Designing a nanobody against a barstar domain-containing protein

The nanobody covers a surface made mostly of loops on its target, a barstar (barnase inhibitor) domain-containing protein. This surface includes several acidic side chains, a histidine followed by a run of small residues, a lysine-histidine pair, and aromatic residues set in helix. Every structure and change in binding described here comes from a computer prediction, not a measurement.

Target sequence: MTGLTRWPGRYTDRHGTEEIVFETDGRELIRTTIRGVAFEGDMMDDLGALGGEPPELPFSFFDGGLCSCLLEWEVPLPVDVAGDGVRPGVLHCALRMGDPAGPGRGPDAQTLSAALRLDGHEYHVVDGPGDLEHALHALQRELPRAARLRACVACAWSDYHPAGSPMMAGLACFRDAKDLYRRVDGKHGPHGIFAVWHAQTELVQETWLCEEFEHRTSDHGYRGPFPYRGSL

Starting nanobody: EVQLQASGGGLVQPGGSLRLSCAASGITSKYTVISWYRQAPGKQREVVATISRKDNTYYQDSVEGRFTISRDMAKNTVYLQMNSLKPEDTAVYFCNALDLRNPTLDYWGQGTQVTVSS

Modelled complex:
């Protein structure tokens, strides 16, 4: 079965709020319908209207992507709890995108809030940087020490390109090149992430998960540990 | 067909400035990053700066604070503004387009010479 995953979501702009559904393949496809208009993109901050920008509908765009809005969605996010096994969590994400900042300039703000519901508790990251990498690192720090997120962002075999860390889905999985990837010790040189980028299996969303997941427990790679050491 | 055309090199005194341009056409993938690399005589080619389609940037430590990579989307051109140039910056500079999702799609422009000498 290769069907798309569905995420309950919500769209809000100056004209109101609408309950919507996002469809995704966990990789580079996000789809939704807002006010009868179909949107598609590879991440939440890059949704374009299929068939072009509709001139009669009140949407804001920059470079073909939806802006001047709040996008919310909910994603299953399992958590390993020491002594308790894998617990089902639900991550609520809220991406606020501002207005175009002027001719040829993108939205003047982009912030991401996240809340994890786990075992009757909520853990929050409010108004962080507008990308999943930083939001999920901050969220992991808010969890009890016994609880570890179970997703590709926390995986031993995934990493970012230094310039390729978009809002979401810029995370490369190296599951078919583990020996090569574990030798990565930074950005440059024969053991740098630039040199081994070609060995990736695929790009994945940070909240995705596969059967080969292993918790990231060392400082290898370009990005280092999950969560980051020290203050963000 | 992807085509990359680098220009803007030249001879400049230490402390001077140059702006390199990389005109890029035929790029259809939103996962493509544009990088400037440089190669000094007898040395391996090294990455200098990279910019993504969403304007995320990376700089090599030795140039950070002195070089700025930027993009003009209307002209499909990526720039490298090089300030406070040093003799160590002398090299042939190349622009490169790499598809982060399919990295076998790796394209190189012809180089442009930058020479920093008194």
């Amino acid at each position: 079965m290769t069907g798309l995953t569905r995420w309950p979501g919500r769209y809000t702009d100056r004209h109101g709020t609408e309950e919507i559904v996002f469809e995704t393949d966990g990789r580079e496809l996000i789809r939704t319908t807002i006010r009868g208009v179909a949107f598609e993109g590879d991440m939440m901050d890059d949704l374009g209207a299929l068939g072009g920008e509709p001139p009669e509908l009140p949407f804001s765009f920059f470079d073909g992507g939806l802006c001047s809005c709040l996008l919310e969605w909910e994603v299953p996010l399992p958590v390993d709890v020491a002594g308790d096994g894998v617990r089902p969590g639900v991550l609520h994400c809220a991406l606020r995108m501002g207005d175009p900042a002027g001719p040829g300039r993108g939205p003047d703000a982009q912030t991401l809030s996240a809340a994890l519901r786990l075992d009757g508790h909520e853990y929050h990251v409010v108004d962080g940087p507008g990308d999943l990498e930083h939001a999920l690192h901050a969220l992991q720090r808010e969890l009890p020490r016994a609880a570890r997120l179970r997703a590709c962002v926390a995986c031993a075999w995934s990493d970012y390109h230094p310039a390729g860390s978009p809002m979401m889905a810029g995370l490369a999985c190296f599951r078919d090149a583990k020996d090569l990837y574990r030798r990565v010790d930074g950005k440059h040189g024969p053991h740098g992430i630039f040199a081994v980028w070609h060995a990736q299996t695929e790009l994945v969303q940070e909240t995705w998960l596969c059967e080969e997941f292993e918790h990231r427990t060392s400082d290898h790679g370009y990005r280092g540990p999950f969560p980051y050491r020290g203050s963000l | 067909e992807v085509q990359l055309q680098a220009s803007g090199g030249g001879l400049v005194q230490p402390g001077g400035s140059l702006r390199l341009s990389c005109a890029a056409s035929g790029i259809t993938s939103k996962y493509t990053v544009i990088s400037w690399y440089r190669q000094a005589p007898g040395k391996q080619r090294e990455v200098v700066a990279t910019i993504s389609r969403k304007d995320n940037t990376y700089y090599q430590d030795s140039v950070e604070g002195r070089f700025t990579i930027s993009r003009d989307m209307a002209k499909n051109t990526v720039y490298l503004q090089m300030n406070s140039l040093k003799p160590e910056d002398t090299a042939v500079y190349f622009c490169n387009a790499l598809d982060l999702r399919n990295p076998t799609l790796d394209y190189w422009g012809q180089g442009t010479q930058v020479t920093v000498s008194s």

Residues are numbered sequentially along each chain, not by an antibody scheme. Each round edits the best design so far and is compared with it.

Round 1. The edit p.Leu100Tyr changes a CDR3 leucine that rests against target His161 and Trp197 and hydrogen-bonds through its backbone to Trp197 and Gln200. Predicted binding is weaker, so leucine stays. The variant has no reliable modelled position, but tyrosine may be too bulky for this site.

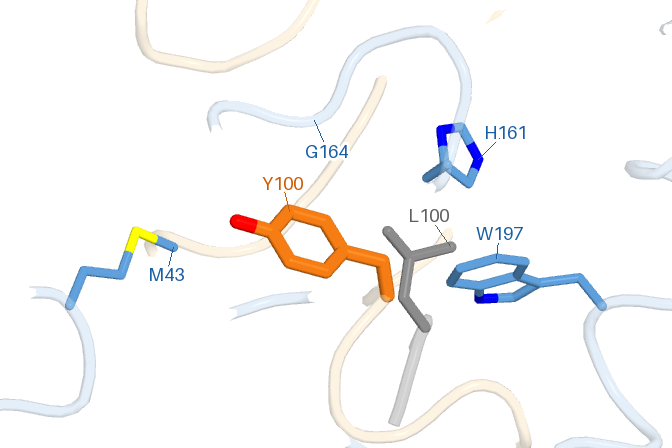
The p.Leu100Tyr edit beside target His161 and Trp197, with the old side chain gray, the new one orange and target residues blue. Here and below, any dashes link polar atoms that lie close in one sampled model; some don't hold up in repeat predictions, and the text doesn't count them.

Round 2. In CDR2, p.Lys54Asn replaces a lysine that only grazes target Asp45 and Asp46. Predicted affinity falls sharply, and the edit is dropped. No dependable complex emerges. A positive charge near these aspartates may help even without close contact.

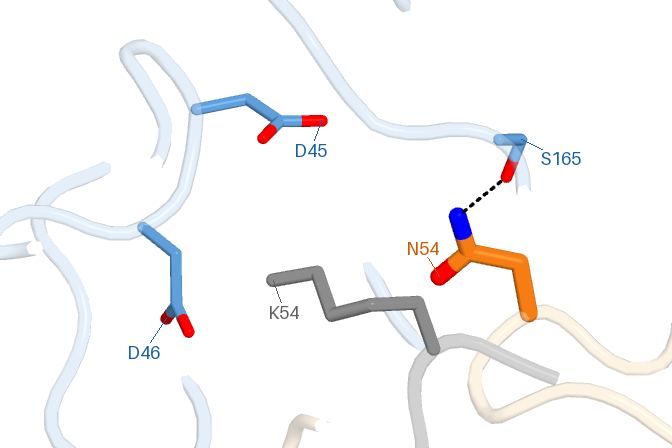
The p.Lys54Asn edit with target Asp45, Asp46 and Ser165.

Round 3. The edits are p.Asn56Leu + p.Pro103Ser. In CDR2, Asn56 touches target Ala163 and hydrogen-bonds to the Ser165 backbone, while in CDR3, Pro103 lies against target His198 and Gln200. The pair is disfavored by the calculation and set aside. The binder's placement is uncertain, and neither edit can be blamed alone.

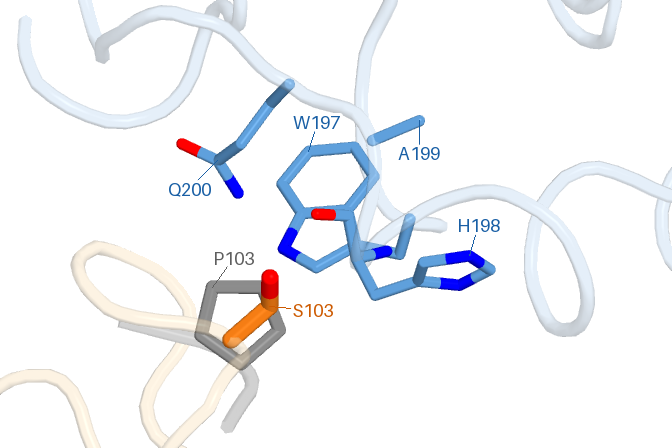
The p.Pro103Ser edit with target Trp197, His198 and Gln200.

Round 4. In p.Val33His + p.Tyr58Gly, the CDR1 valine only brushes target His161. The CDR2 tyrosine contacts target Pro162, Lys187, His188 and Phe194, with a hydrogen bond to His188. The modelled interaction gets much weaker, and both edits are discarded. No trustworthy arrangement is found. Glycine removes a well-connected side chain, although the new histidine could also contribute.

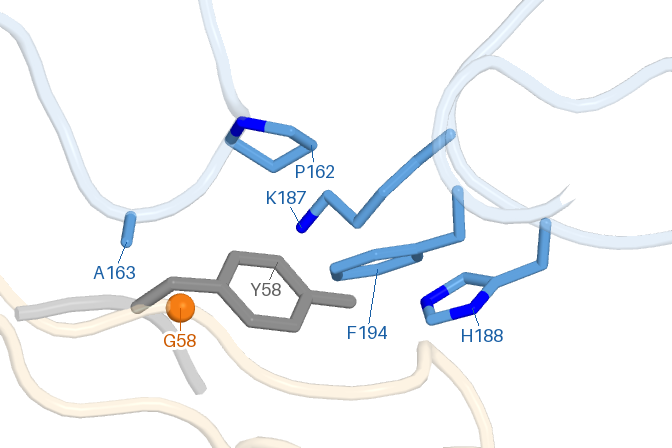
The p.Tyr58Gly edit among target Pro162, Lys187, His188 and Phe194.

Round 5. This round tests p.Tyr31Arg + p.Ser52Asn. Tyr31 in CDR1 touches target Asp42 and Leu203 and hydrogen-bonds to Asp42; Ser52 in CDR2 scarcely reaches target Ala163. Predicted binding is improved, and both edits are carried forward. Arg31 forms a salt bridge with target Asp42, lies against Met43 and Ala169, and hydrogen-bonds to the Ala169 backbone. Binder Asn52 and Lys30 gain hydrogen bonds to the target backbone at Ala163 and Asp63, respectively. Charge pairing and backbone bonding probably help, but the two edits' shares are unknown.

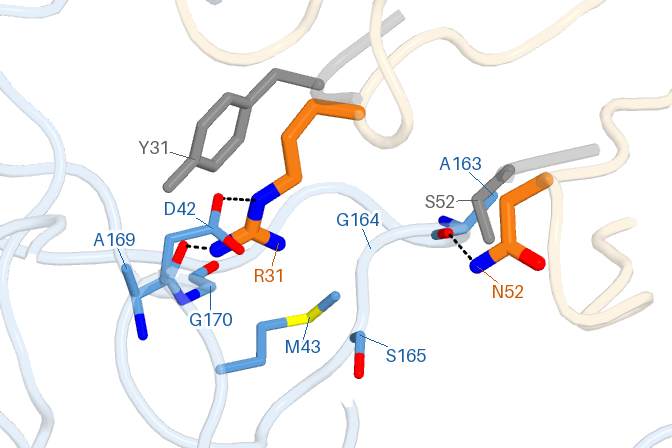
The edits p.Tyr31Arg + p.Ser52Asn with target Asp42, Met43, Ala163 and Ala169.

Round 6. The pair p.Val33Asn + p.Leu100Tyr alters the valine at the fringe of target His161 and Ala163 and the leucine against target His161 and Trp197. Predicted binding is greatly reduced, so neither is kept. The complex is too uncertain to interpret. Tyrosine was already disfavored alone, and a polar residue at binder position 33 may add to the cost.

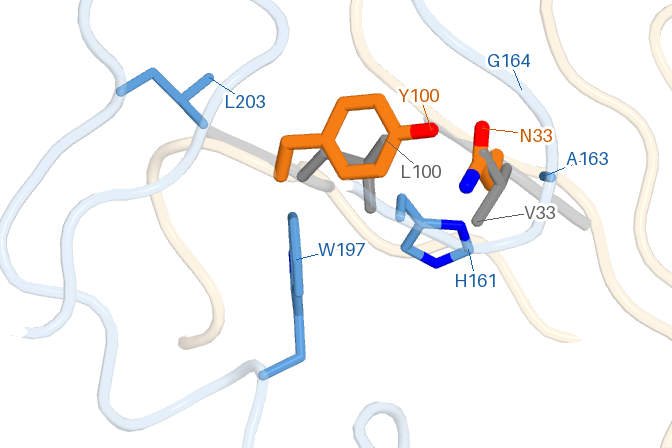
The edits p.Val33Asn + p.Leu100Tyr near target His161, Ala163 and Trp197.

Round 7. With p.Leu100Phe, a ring without a hydroxyl replaces the leucine contacting target His161 and Trp197. Predicted affinity falls, and leucine is retained. Phenylalanine touches both residues and also target Gly164, but the backbone hydrogen bonds to Trp197 and Gln200 disappear. A large ring may displace the CDR3 backbone, which would also fit the tyrosine results.

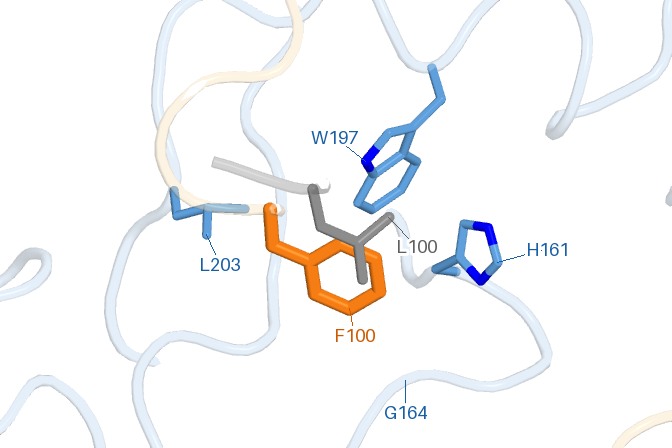
The p.Leu100Phe edit with target His161, Gly164 and Trp197.

Round 8. The edit p.Arg31Lys exchanges the arginine that pairs with target Asp42 and contacts Met43 and Ala169. Predicted binding is essentially unchanged, so arginine remains. Lysine preserves these contacts and adds a salt bridge to target Glu28, while binder Lys30 gains one to target Asp63. Either positive residue seems to serve, and extra bridges need not bring a net benefit.

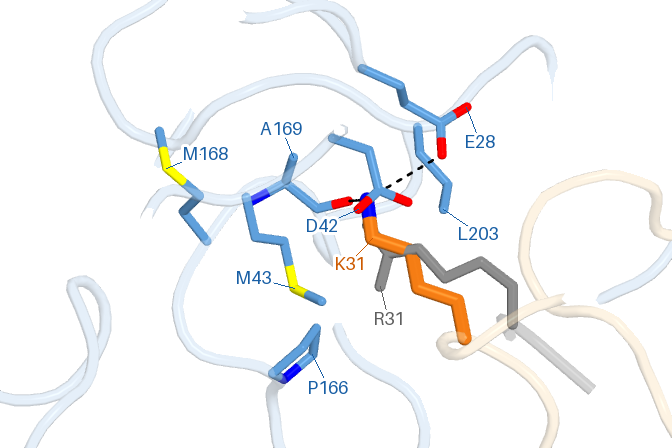
The p.Arg31Lys edit with target Glu28, Asp42, Met43 and Ala169.

Round 9. In p.Tyr58Asp + p.Leu100Trp, the tyrosine against target Pro162, Lys187, His188 and Phe194 changes together with the leucine against target His161 and Trp197. The calculation strongly disfavors the pair, which is dropped. It yields no credible binding geometry. Tryptophan fits the pattern of poorly tolerated rings at position 100, but the aspartate's effect cannot be separated here.

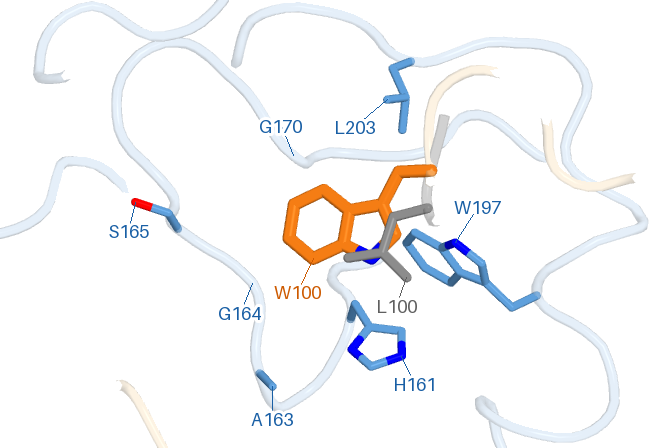
The p.Leu100Trp edit near target His161, Gly164 and Trp197.

Round 10. The edits are p.Lys54Leu + p.Leu98Met. Binder Lys54 now forms a salt bridge with target Asp45, and Leu98 in CDR3 lightly touches target His161 and Trp197. The modelled interaction gets weaker, and neither edit is adopted. Leu54 only skims target Asp45 and Ser165, while Met98 stays as peripheral as leucine was. Loss of charge is the likelier cause, in agreement with round 2.

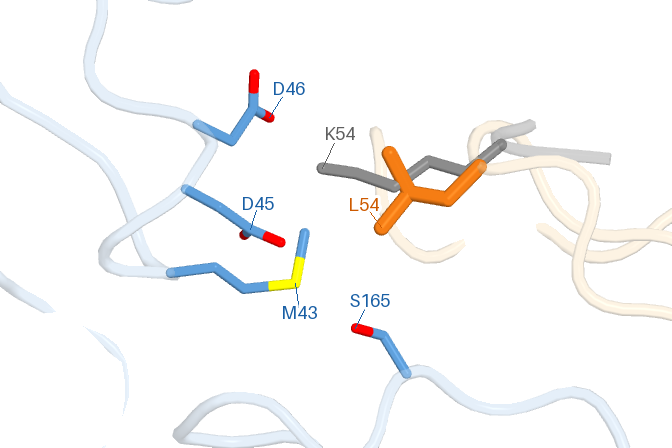
The p.Lys54Leu edit with target Asp45, Asp46 and Ser165.

Round 11. Next comes p.Lys30Arg + p.Asn56Ile. In the best design so far, Lys30 in CDR1 makes a salt bridge with target Asp46 and hydrogen-bonds to the Asp63 backbone; binder Asn56 now has only marginal contact with target Ala163 and Gly164. Predicted affinity rises, and both edits are kept. Arg30 repeats lysine's interactions and Ile56 settles against target Ala163 and Ser165, though binder Arg31 loses its packing against target Ala169. Isoleucine's closer fit is a plausible cause, but it is not tested alone.

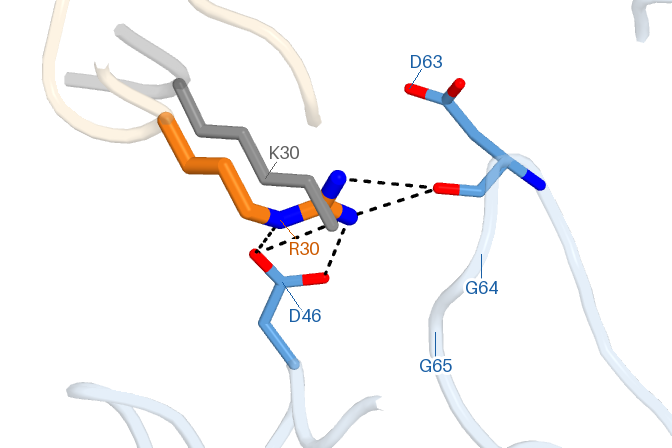
The p.Lys30Arg edit beside target Asp46 and Asp63.

Round 12. The single edit p.Tyr58Asp replaces the ring that lies against target Pro162, Lys187 and Phe194 and hydrogen-bonds to His188. Predicted binding is much stronger, making this the best design so far. Aspartate keeps those contacts and adds a salt bridge to Lys187. Binder Val47 gains contact with target His188, and binder Thr50 with target Phe194. The short acid probably complements the lysine while letting its neighbors approach. In hindsight, tryptophan is the likely problem in round 9, although the background differed.

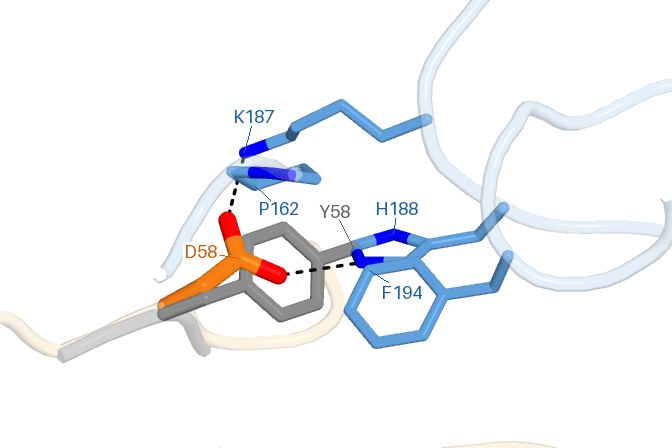
The p.Tyr58Asp edit among target Pro162, Lys187, His188 and Phe194.

Round 13. The pair p.Arg31Asn + p.Thr50Phe changes the arginine engaging target Asp42, Met43 and Ala169, and a CDR2 threonine touching target Ala163 and Phe194. Predicted affinity falls steeply, and both edits are rejected. Asn31 makes only a hydrogen bond to Asp42. Phe50 adds contact with target Pro162, but binder Asp58 loses that contact and Ile56 loses Ala163. Lost charge and crowding may both matter, despite a salt bridge regained between binder Lys54 and target Asp45.

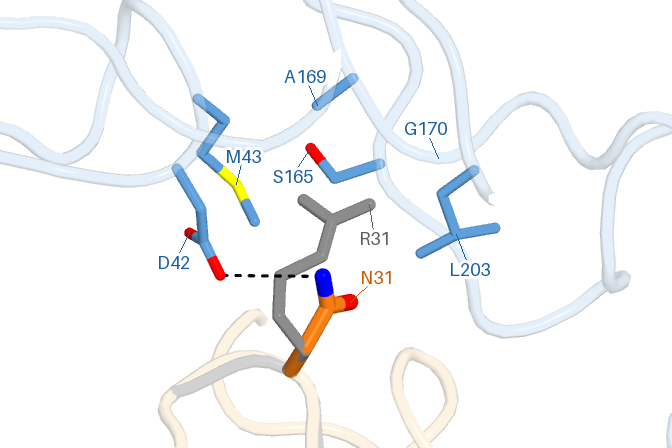
The p.Arg31Asn edit with target Asp42, Met43 and Ala169.

Round 14. The edit p.Asp58Glu lengthens the acid that contacts target Pro162, Lys187, His188 and Phe194. Predicted binding is far weaker, so aspartate stays. Glutamate retains the Pro162 contact and Lys187 salt bridge, and binder Lys54 gains a bridge to target Asp45, but the His188 hydrogen bond and Phe194 contact are lost. Length evidently matters here as well as charge.

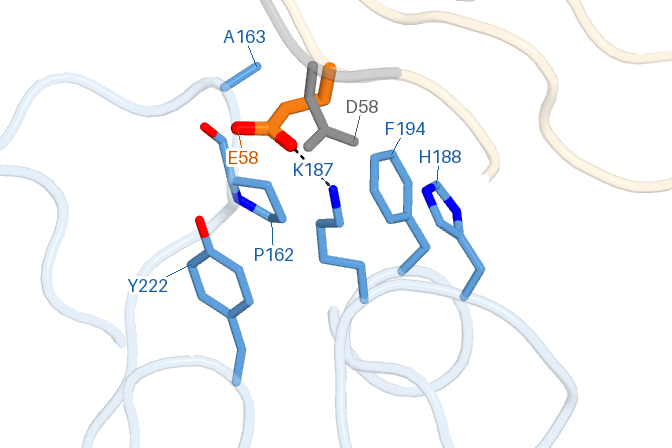
The p.Asp58Glu edit among target Pro162, Lys187, His188 and Phe194.

The best design overall comes from round 12 and carries p.Lys30Arg + p.Tyr31Arg + p.Ser52Asn + p.Asn56Ile + p.Tyr58Asp. Its predicted binding is much stronger than that of the starting nanobody, and its interface is modelled with confidence.

Final nanobody: EVQLQASGGGLVQPGGSLRLSCAASGITSRRTVISWYRQAPGKQREVVATINRKDITDYQDSVEGRFTISRDMAKNTVYLQMNSLKPEDTAVYFCNALDLRNPTLDYWGQGTQVTVSS

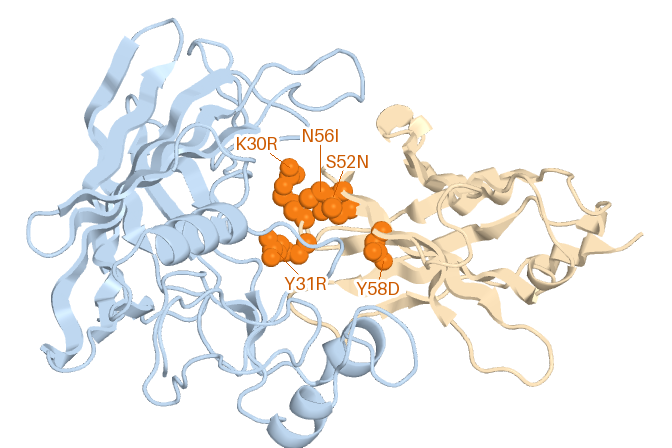
The final complex, with the target pale blue, the binder pale orange and side chains that differ from the start as orange spheres.

Against this target, the predictions favor positive side chains at binder positions 30, 31 and 54, facing target Asp46, Asp42 and Asp45; arginine and lysine do about equally well at 31. At position 58 they favor aspartate, which reaches both target Lys187 and His188 while staying against Phe194. Binder Asn52 and Ile56, each introduced with another edit, offer a hydrogen bond and nonpolar packing to the target loop around Ala163. Leucine is preferred at 100, against target His161 and Trp197, with binder Arg101 and Pro103 extending the CDR3 contact. Binder Arg53 and Met73 engage the region around target Asp63 but are untested.

The predictions argue against aromatic rings at 100, neutral replacements at 54 and glutamate at 58. Polar residues at 33, asparagine at 31, phenylalanine at 50, leucine at 56, glycine at 58 and serine at 103 also merit caution, though each is disfavored only as part of a pair.